Side-chain changes in a minibinder for thymidylate kinase

A threonine sits where the phosphate-binding loop runs into a helix in thymidylate kinase from Synechococcus sp., and it marks the site approached by a 77-residue helical minibinder. All structures and outcomes here are computed, so each statement about binding is a prediction from a modeled interface, not a measurement.

Target sequence: MFITLEGGEGVGKTTQQALLAERLQREGYACVSTREPGGTALGEALRELLLHGDPLTPLAELLLYAADRAEHVNKVIAPALAVGQVVICDRFTDSTLAYQGYGRGLNLEQIRQLNHLATGGLQPQLTLWLDLAPEVGLARSRLGDKLEQEHLEFHRRVYRGFQALAAAEPQRIVRIDAGGSPLEVAARIWSVVKPRLLAAVPRP

Starting binder: MRRRYRRFYETEEEAGEWAEILRELIEEAEEDGDDDLYEVAEAALEAVEEGDPDADVFLRALFRKFNIDPYERMRRR

Co-folded model of the target and the binder:
């Protein structure tokens, strides 16, 4: 089962990924936790350029995210799924639509075509959108990467992007209220994940 | 296969020792620019300091995700 975590800055994706992976292992599931950009040797180099390097033009930025994704799907995600592991990926195709599309104003249909090319048509079966107001999430952010340094209005466009994506695919993209303690959020996540795992991994 | 669950602490004194380890990890993450470790260690520290009865879940998730041997760190103190 391929699960993705999505949301703006400071919503707690890393913490919730760690808690979900721990829960899956306690329930007896083999799982892989990974992230984008990253997860491969190429991806970790691209992550440095994308998040901490010199400013990039929007098209160059988009193409580097796509290159990272193509390598990551081929080397990490698809192989893990093929052997029956649950994959938990911190950011995926929805992030590119939200940030490069809604945030930067690049053409959404072209981004969808690029995502399809990079993934070979692989899609998450479940996307957990951690919903937190951009003002709250940015106030929690500790380190200032290039995306965190964007003006608040950019992050509001990204948030509206996630709203629109969730509205368009409500069976795949499930809103998780990211307010409250991390364990309260983890419980909300598990209430969504557990039934999907039981339905998606039938016993012979 | 059933996973065995082990508690990291039962007393406030033990909780304080783990809180100190978490503060050390936060400092290391800050110095290294490791955003992921910083986020998870800070969440774990908050749960421990608030006396959350499920704080062990954070410690287990943290140490597993980052491949940290918690008892090796405790011994070095």
């Amino acid at each position: 089962m391929f699960i993705t975590l999505e949301g703006g800055e400071g919503v707690g994706k890393t913490t919730q990924q760690a808690l979900l992976a721990e829960r899956l292992q306690r329930e007896g599931y083999a799982c892989v936790s990974t992230r984008e950009p990253g997860g491969t040797a190429l991806g970790e180099a691209l992550r440095e350029l994308l998040l901490h390097g010199d400013p990039l033009t929007p098209l160059a930025e988009l193409l580097l995210y796509a290159a990272d994704r193509a390598e990551h799907v081929n080397k990490v995600i698809a192989p893990a799924l093929a052997v029956g592991q649950v994959v938990i990926c911190d950011r995926f195709t929805d992030s590119t639509l939200a940030y490069q599309g809604y945030g930067r104003g690049l053409n959404l249909e072209q981004i969808r075509q690029l995502n399809h090319l990079a993934t070979g048509g692989l899609q998450p079966q479940l996307t957990l959108w951690l919903d937190l107001a951009p003002e709250v999430g940015l106030a929690r952010s500790r380190l200032g990467d290039k995306l965190e340094q964007e003006h608040l209005e950019f992050h509001r466009r990204v948030y509206r992007g996630f709203q629109a994506l969730a509205a368009a695919e409500p069976q795949r993209i499930v809103r998780i209220d990211a307010g409250g303690s991390p364990l309260e959020v983890a419980a909300r996540i598990w209430s969504v994940v557990k039934p999907r795992l039981l339905a998606a991994v039938p016993r012979p | 296969m059933r996973r065995r669950y082990r508690r990291f602490y039962e007393t406030e004194e033990e909780a304080g020792e783990w809180a100190e380890i978490l503060r050390e990890l936060i400092e290391e993450a800050e110095e290294d620019g490791d955003d992921d470790l910083y986020e998870v260690a800070e969440a774990a520290l908050e749960a421990v300091e608030e006396g959350d009865p499920d704080a062990d879940v954070f410690l287990r998730a943290l140490f597993r995700k980052f491949n940290i041997d918690p008892y090796e760190r405790m011994r070095r103190r």

From the binder's second helix, Asp36, Glu39 and Val40 surround that threonine, Thr14, while Tyr38 rests against target Arg142. From its third helix, Phe58 meets target Leu19, Pro182 and Leu183, and Arg60 and Arg64 pair with target Glu22. Each variant is made from and compared with the baseline, the best design so far.

The first variant, Asp35Phe/Asp54Phe, is predicted to impair binding. Binder position 35, in helix 2, loses its faint contact with target Leu143, and loop position 54 still only grazes target Leu183. Although binder Phe58 now reaches target Thr15, both new rings probably remain exposed to water.

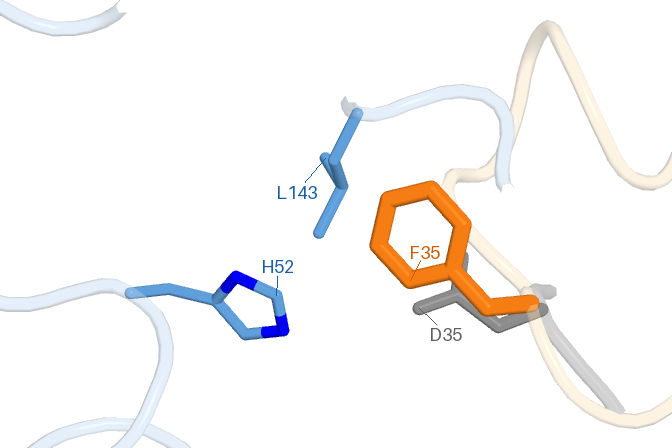
Asp35Phe near target His52 and Leu143, with the old side chain gray, the new one orange and target residues blue. Throughout, dashed lines are the polar contacts of just the one model drawn; the description keeps to bonds found in a majority of the models.

With Glu30Asp/Glu39Ile, computed binding goes down sharply. Binder Glu39 lies against target Gly12 and Thr14 and hydrogen-bonds to the backbone of Thr14 and Thr15 and to the Thr15 side chain. Isoleucine cannot make these bonds, a loss that likely outweighs the new salt bridge from Asp30, in binder helix 1, to target Arg142.

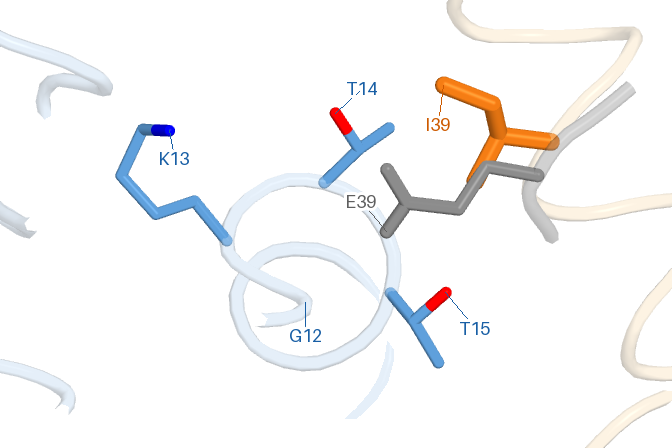
Glu39Ile beside target Gly12, Lys13, Thr14 and Thr15.

Asp52Met scores below the baseline. This binder loop residue gives up only a marginal contact with target Leu183, too little to explain the result.

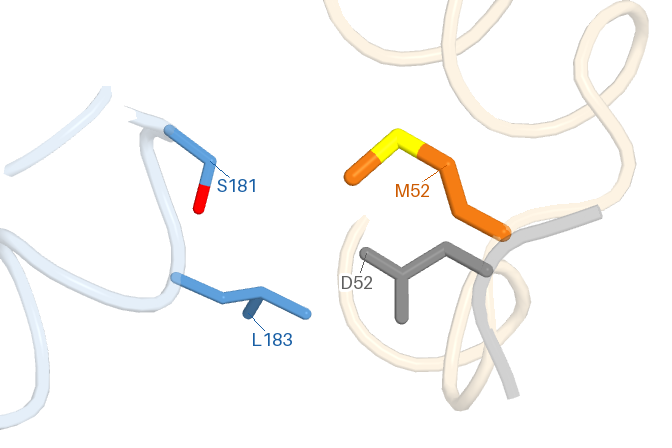
Asp52Met near target Ser181 and Leu183.

Asp52Gly leaves predicted binding about the same. Glycine also loses touch with target Leu183, so that contact seems dispensable. Elsewhere, binder Asp36 comes near the like-charged target Asp90.

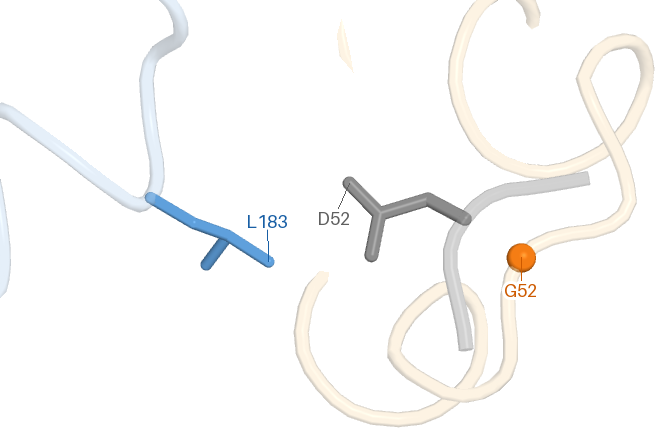
Asp52Gly near target Leu183.

Arg64Val is expected to hurt binding. The helix 3 arginine forms a salt bridge with target Glu22 and both hydrogen-bonds to and leans on target Gln25. Valine, short and uncharged, merely brushes Gln25, suggesting that reach and polarity matter here.

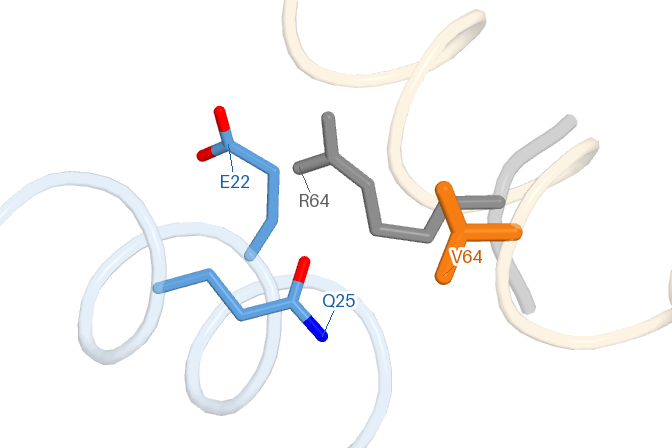
Arg64Val opposite target Glu22 and Gln25.

Arg3Tyr/Glu39Gln is computed to be unfavorable. Binder loop position 3 has no lasting contact with the target in either form. Gln39 hydrogen-bonds to target Thr14 but lacks the glutamate's backbone bonds, plausibly because a neutral amide suits a phosphate site less well than a carboxylate. New contacts from binder Tyr5 to target Arg26 and from binder Val40 to target Ala18 do not compensate.

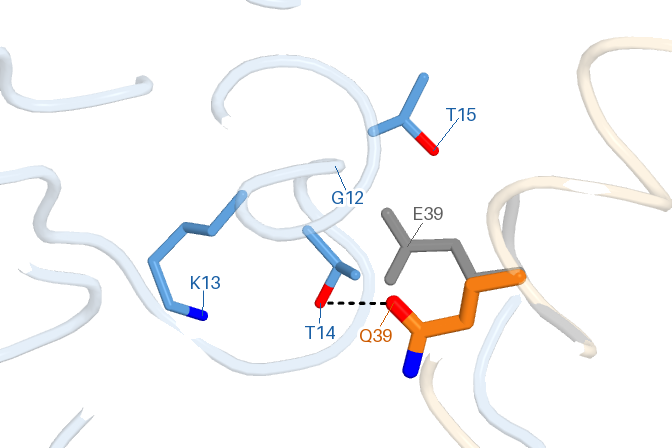
Glu39Gln beside target Gly12, Lys13, Thr14 and Thr15.

Glu39Leu/Lys65Gln scores far below the baseline. It removes both the glutamate and the helix 3 lysine, which hydrogen-bonds to target Gln17 and rests on Ala18. The variant cannot be placed reliably on the target, so its contacts and each change's share of the loss are unknown.

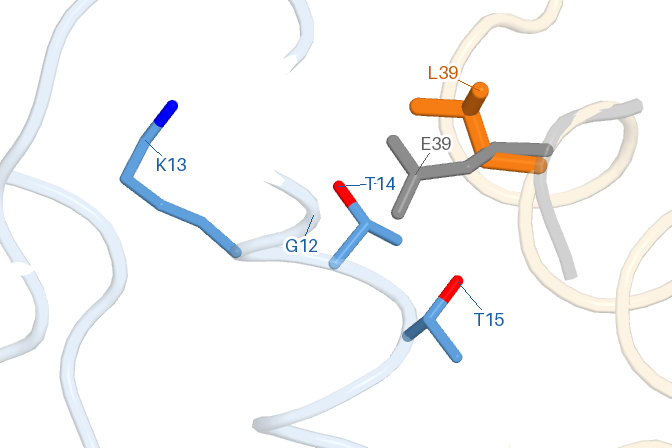
Glu39Leu with target Gly12, Lys13, Thr14 and Thr15.

Val57Asp is computed to be roughly neutral. In binder helix 3, the valine skims target Leu19 and Arg26, whereas the aspartate forms a salt bridge with Arg26, and packing increases elsewhere. The cost of stripping water from the charges may cancel the gain.

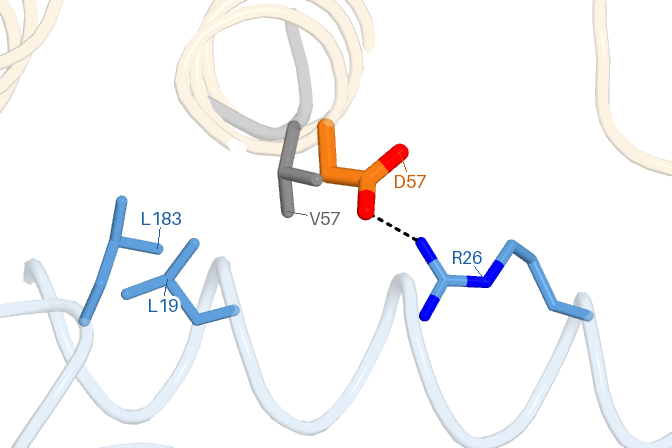
Val57Asp among target Leu19, Arg26 and Leu183.

Arg3Ala/Val40Tyr is predicted to impair binding severely. Binder Arg3 makes no stable contact, but Val40 sits directly against target Thr14, where a tyrosine may be too large. No dependable model of the complex emerges to confirm this.

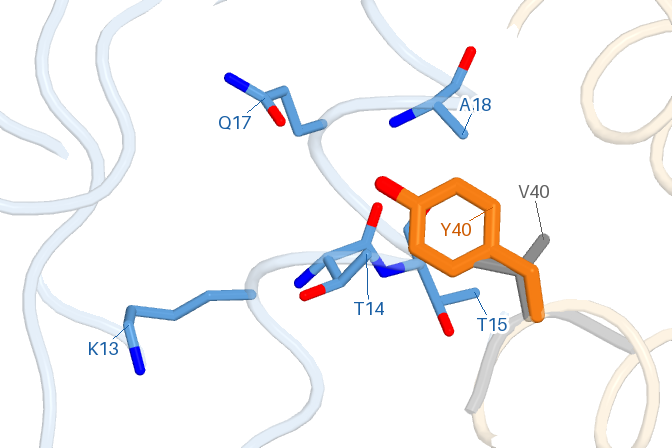
Val40Tyr, laid onto the earlier design's pose, with target Lys13, Thr14, Thr15, Gln17 and Ala18.

With Asp54Asn, computed binding goes down steeply. The binder loop loses a negative charge, yet both side chains only graze target Leu183, and the contacts leave the drop unexplained.

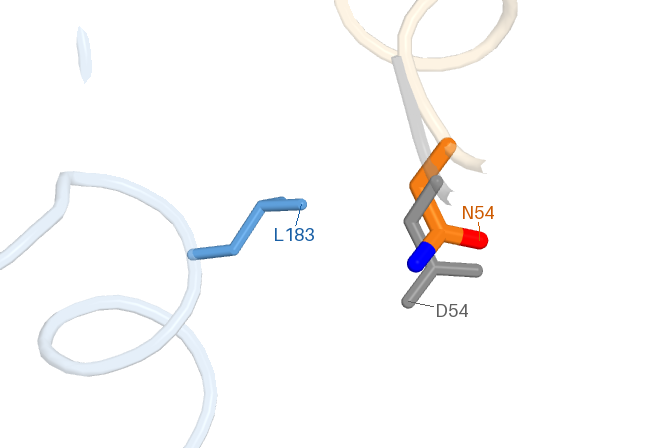
Asp54Asn near target Leu183.

Asp36Thr/Lys65Tyr is expected to hurt binding greatly. Binder Tyr65 keeps a hydrogen bond to target Gln17 and spreads over Thr14, Gln17, Ala18 and Ser33. Binder Thr36 still touches target Thr14 but loses the hydrogen bond to it and the salt bridge to target Arg35. Either change could be responsible, and broader packing evidently does not ensure a gain.

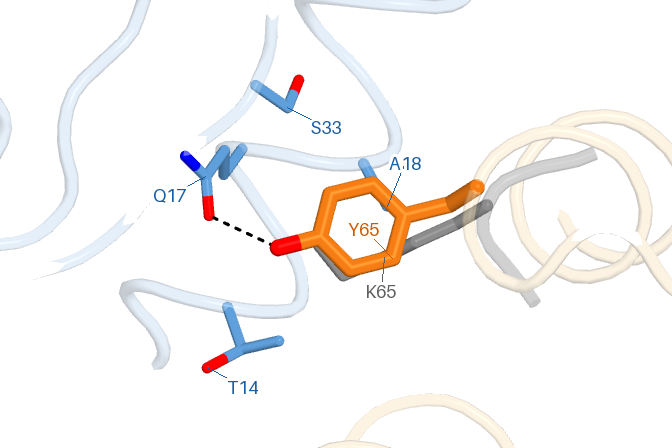
Lys65Tyr against target Thr14, Gln17, Ala18 and Ser33.

Arg3Ala/Lys65His is predicted to improve binding, and both changes enter the baseline. Binder His65 lies against target Gln17 and Ala18 without the lysine's hydrogen bond. Binder Val40 gains packing with target Thr15, while Glu39 loses its packing with target Thr14. Since position 3 stays out of contact, the compact ring is the likelier cause, though it is never tested alone.

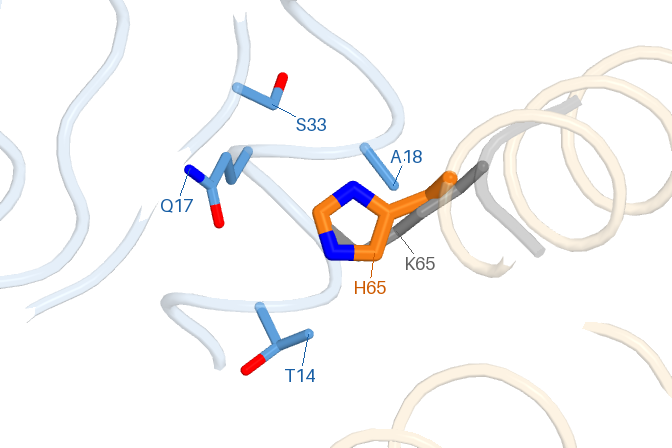
Lys65His against target Thr14, Gln17, Ala18 and Ser33.

Asp36Gly/Asp54Asn scores below the new baseline. There, binder Asp36 hydrogen-bonds to target Thr14 and pairs with target Arg35 and Arg47, despite the nearby Asp90. Glycine keeps only a faint touch on Thr14 and may loosen the helix. Binder Asn54 remains against target Leu183, but its earlier result suggests that it shares in the loss.

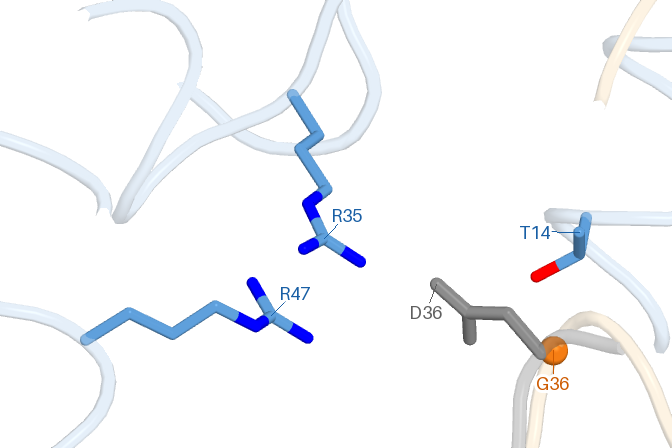
Asp36Gly near target Thr14, Arg35 and Arg47.

Asp52Glu makes little difference to computed binding. The longer side chain preserves both the loop's charge and its glancing contact with target Leu183.

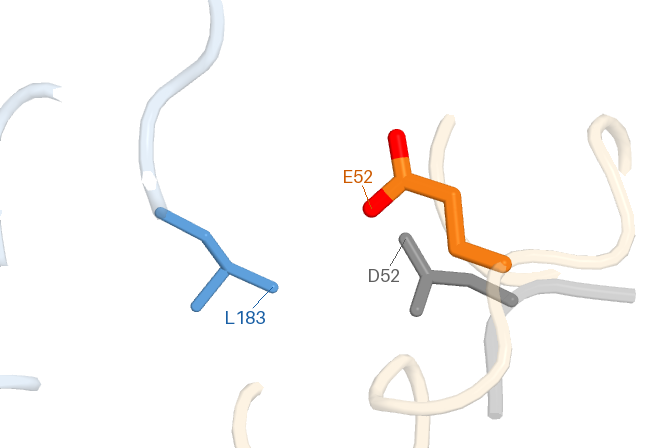
Asp52Glu near target Leu183.

Val57Arg/Ala61Leu is computed to be strongly unfavorable, and the binder's placement becomes uncertain. In the baseline, binder Ala61 fits against target Ala18 and Leu19, while Val57 just reaches Leu19. Leucine may crowd the two helices apart, or the arginine may repel target Arg26.

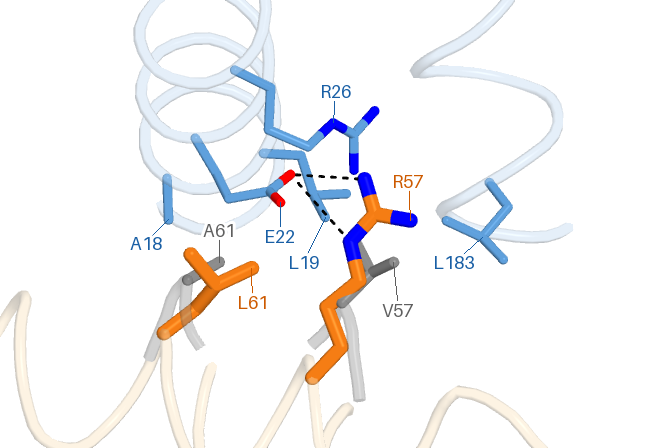
Val57Arg/Ala61Leu with target Ala18, Leu19, Glu22, Arg26 and Leu183.

Asp35Tyr scores level with the baseline. The binder aspartate now has a salt bridge to target Arg142, and tyrosine replaces it with no lasting contact, so this ion pair appears to contribute little.

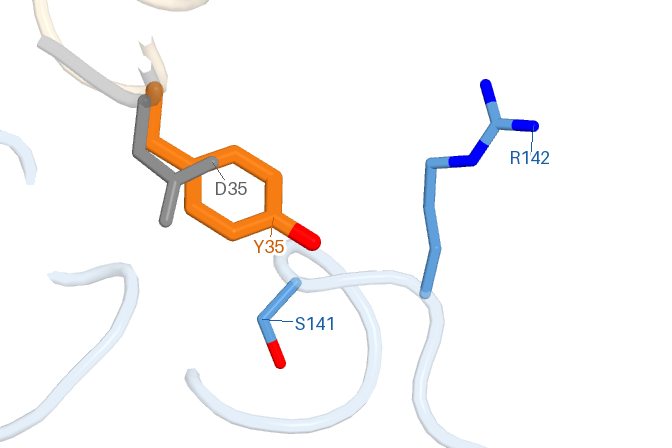
Asp35Tyr near target Ser141 and Arg142.

Phe58Leu is expected to help binding and is carried forward. The helix 3 leucine covers the same target residues as the ring, Leu19, Pro182 and Leu183, while binder Asp54 ceases to pack against Leu183. A smaller, branched side chain may fit this nonpolar patch better, although the contacts alone do not show why.

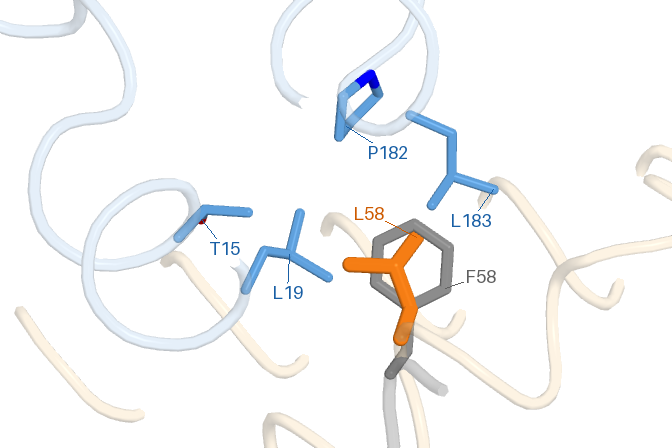
Phe58Leu among target Thr15, Leu19, Pro182 and Leu183.

Asp35Tyr, made on this baseline, leaves predicted binding essentially unchanged. The binder aspartate touches and pairs with target Arg142 but also lies near target Asp145, which the tyrosine only brushes. Losing an attraction and a repulsion together may balance out.

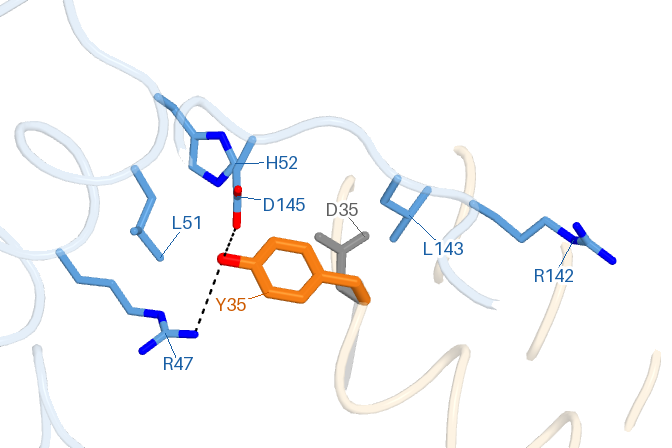
Asp35Tyr with target Arg47, Leu51, His52, Arg142, Leu143 and Asp145.

The best design overall is Arg3Ala/Phe58Leu/Lys65His. Its predicted binding is far better than that of the starting binder, and its interface is modeled with confidence.

Final binder: MRARYRRFYETEEEAGEWAEILRELIEEAEEDGDDDLYEVAEAALEAVEEGDPDADVLLRALFRHFNIDPYERMRRR

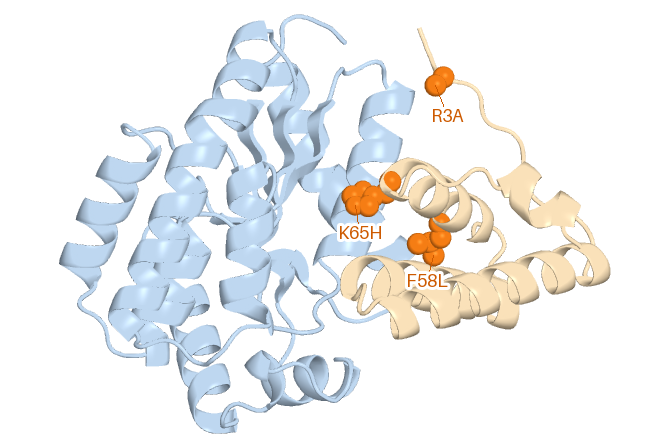
The final complex, with the target pale blue, the binder pale orange and the side chains that differ from the start as orange spheres.

The predictions favor a binder that presents acidic side chains to the target's phosphate site. In helix 2, this means a glutamate at 39 for the backbone of target Thr14 and Thr15, an aspartate at 36 for target Thr14 and Arg35, and a compact valine at 40. Every variant that replaces one of these fares worse, although each also carries a second change.

In helix 3, the predictions favor leucine over phenylalanine at 58 for target Leu19, Pro182 and Leu183, and a long, positive side chain at 64 for target Glu22 and Gln25. Less certainly, they favor alanine at 61 and histidine at 65, both beside target Ala18. Binder position 35 tolerates tyrosine, 57 aspartate, and 52 glycine or glutamate. The changes to avoid are neutralizing the acids at 36, 39 or 54, adding bulk at 40 or 61, and placing large nonpolar side chains in the loop at 52 and 54, where the target offers them little to rest on.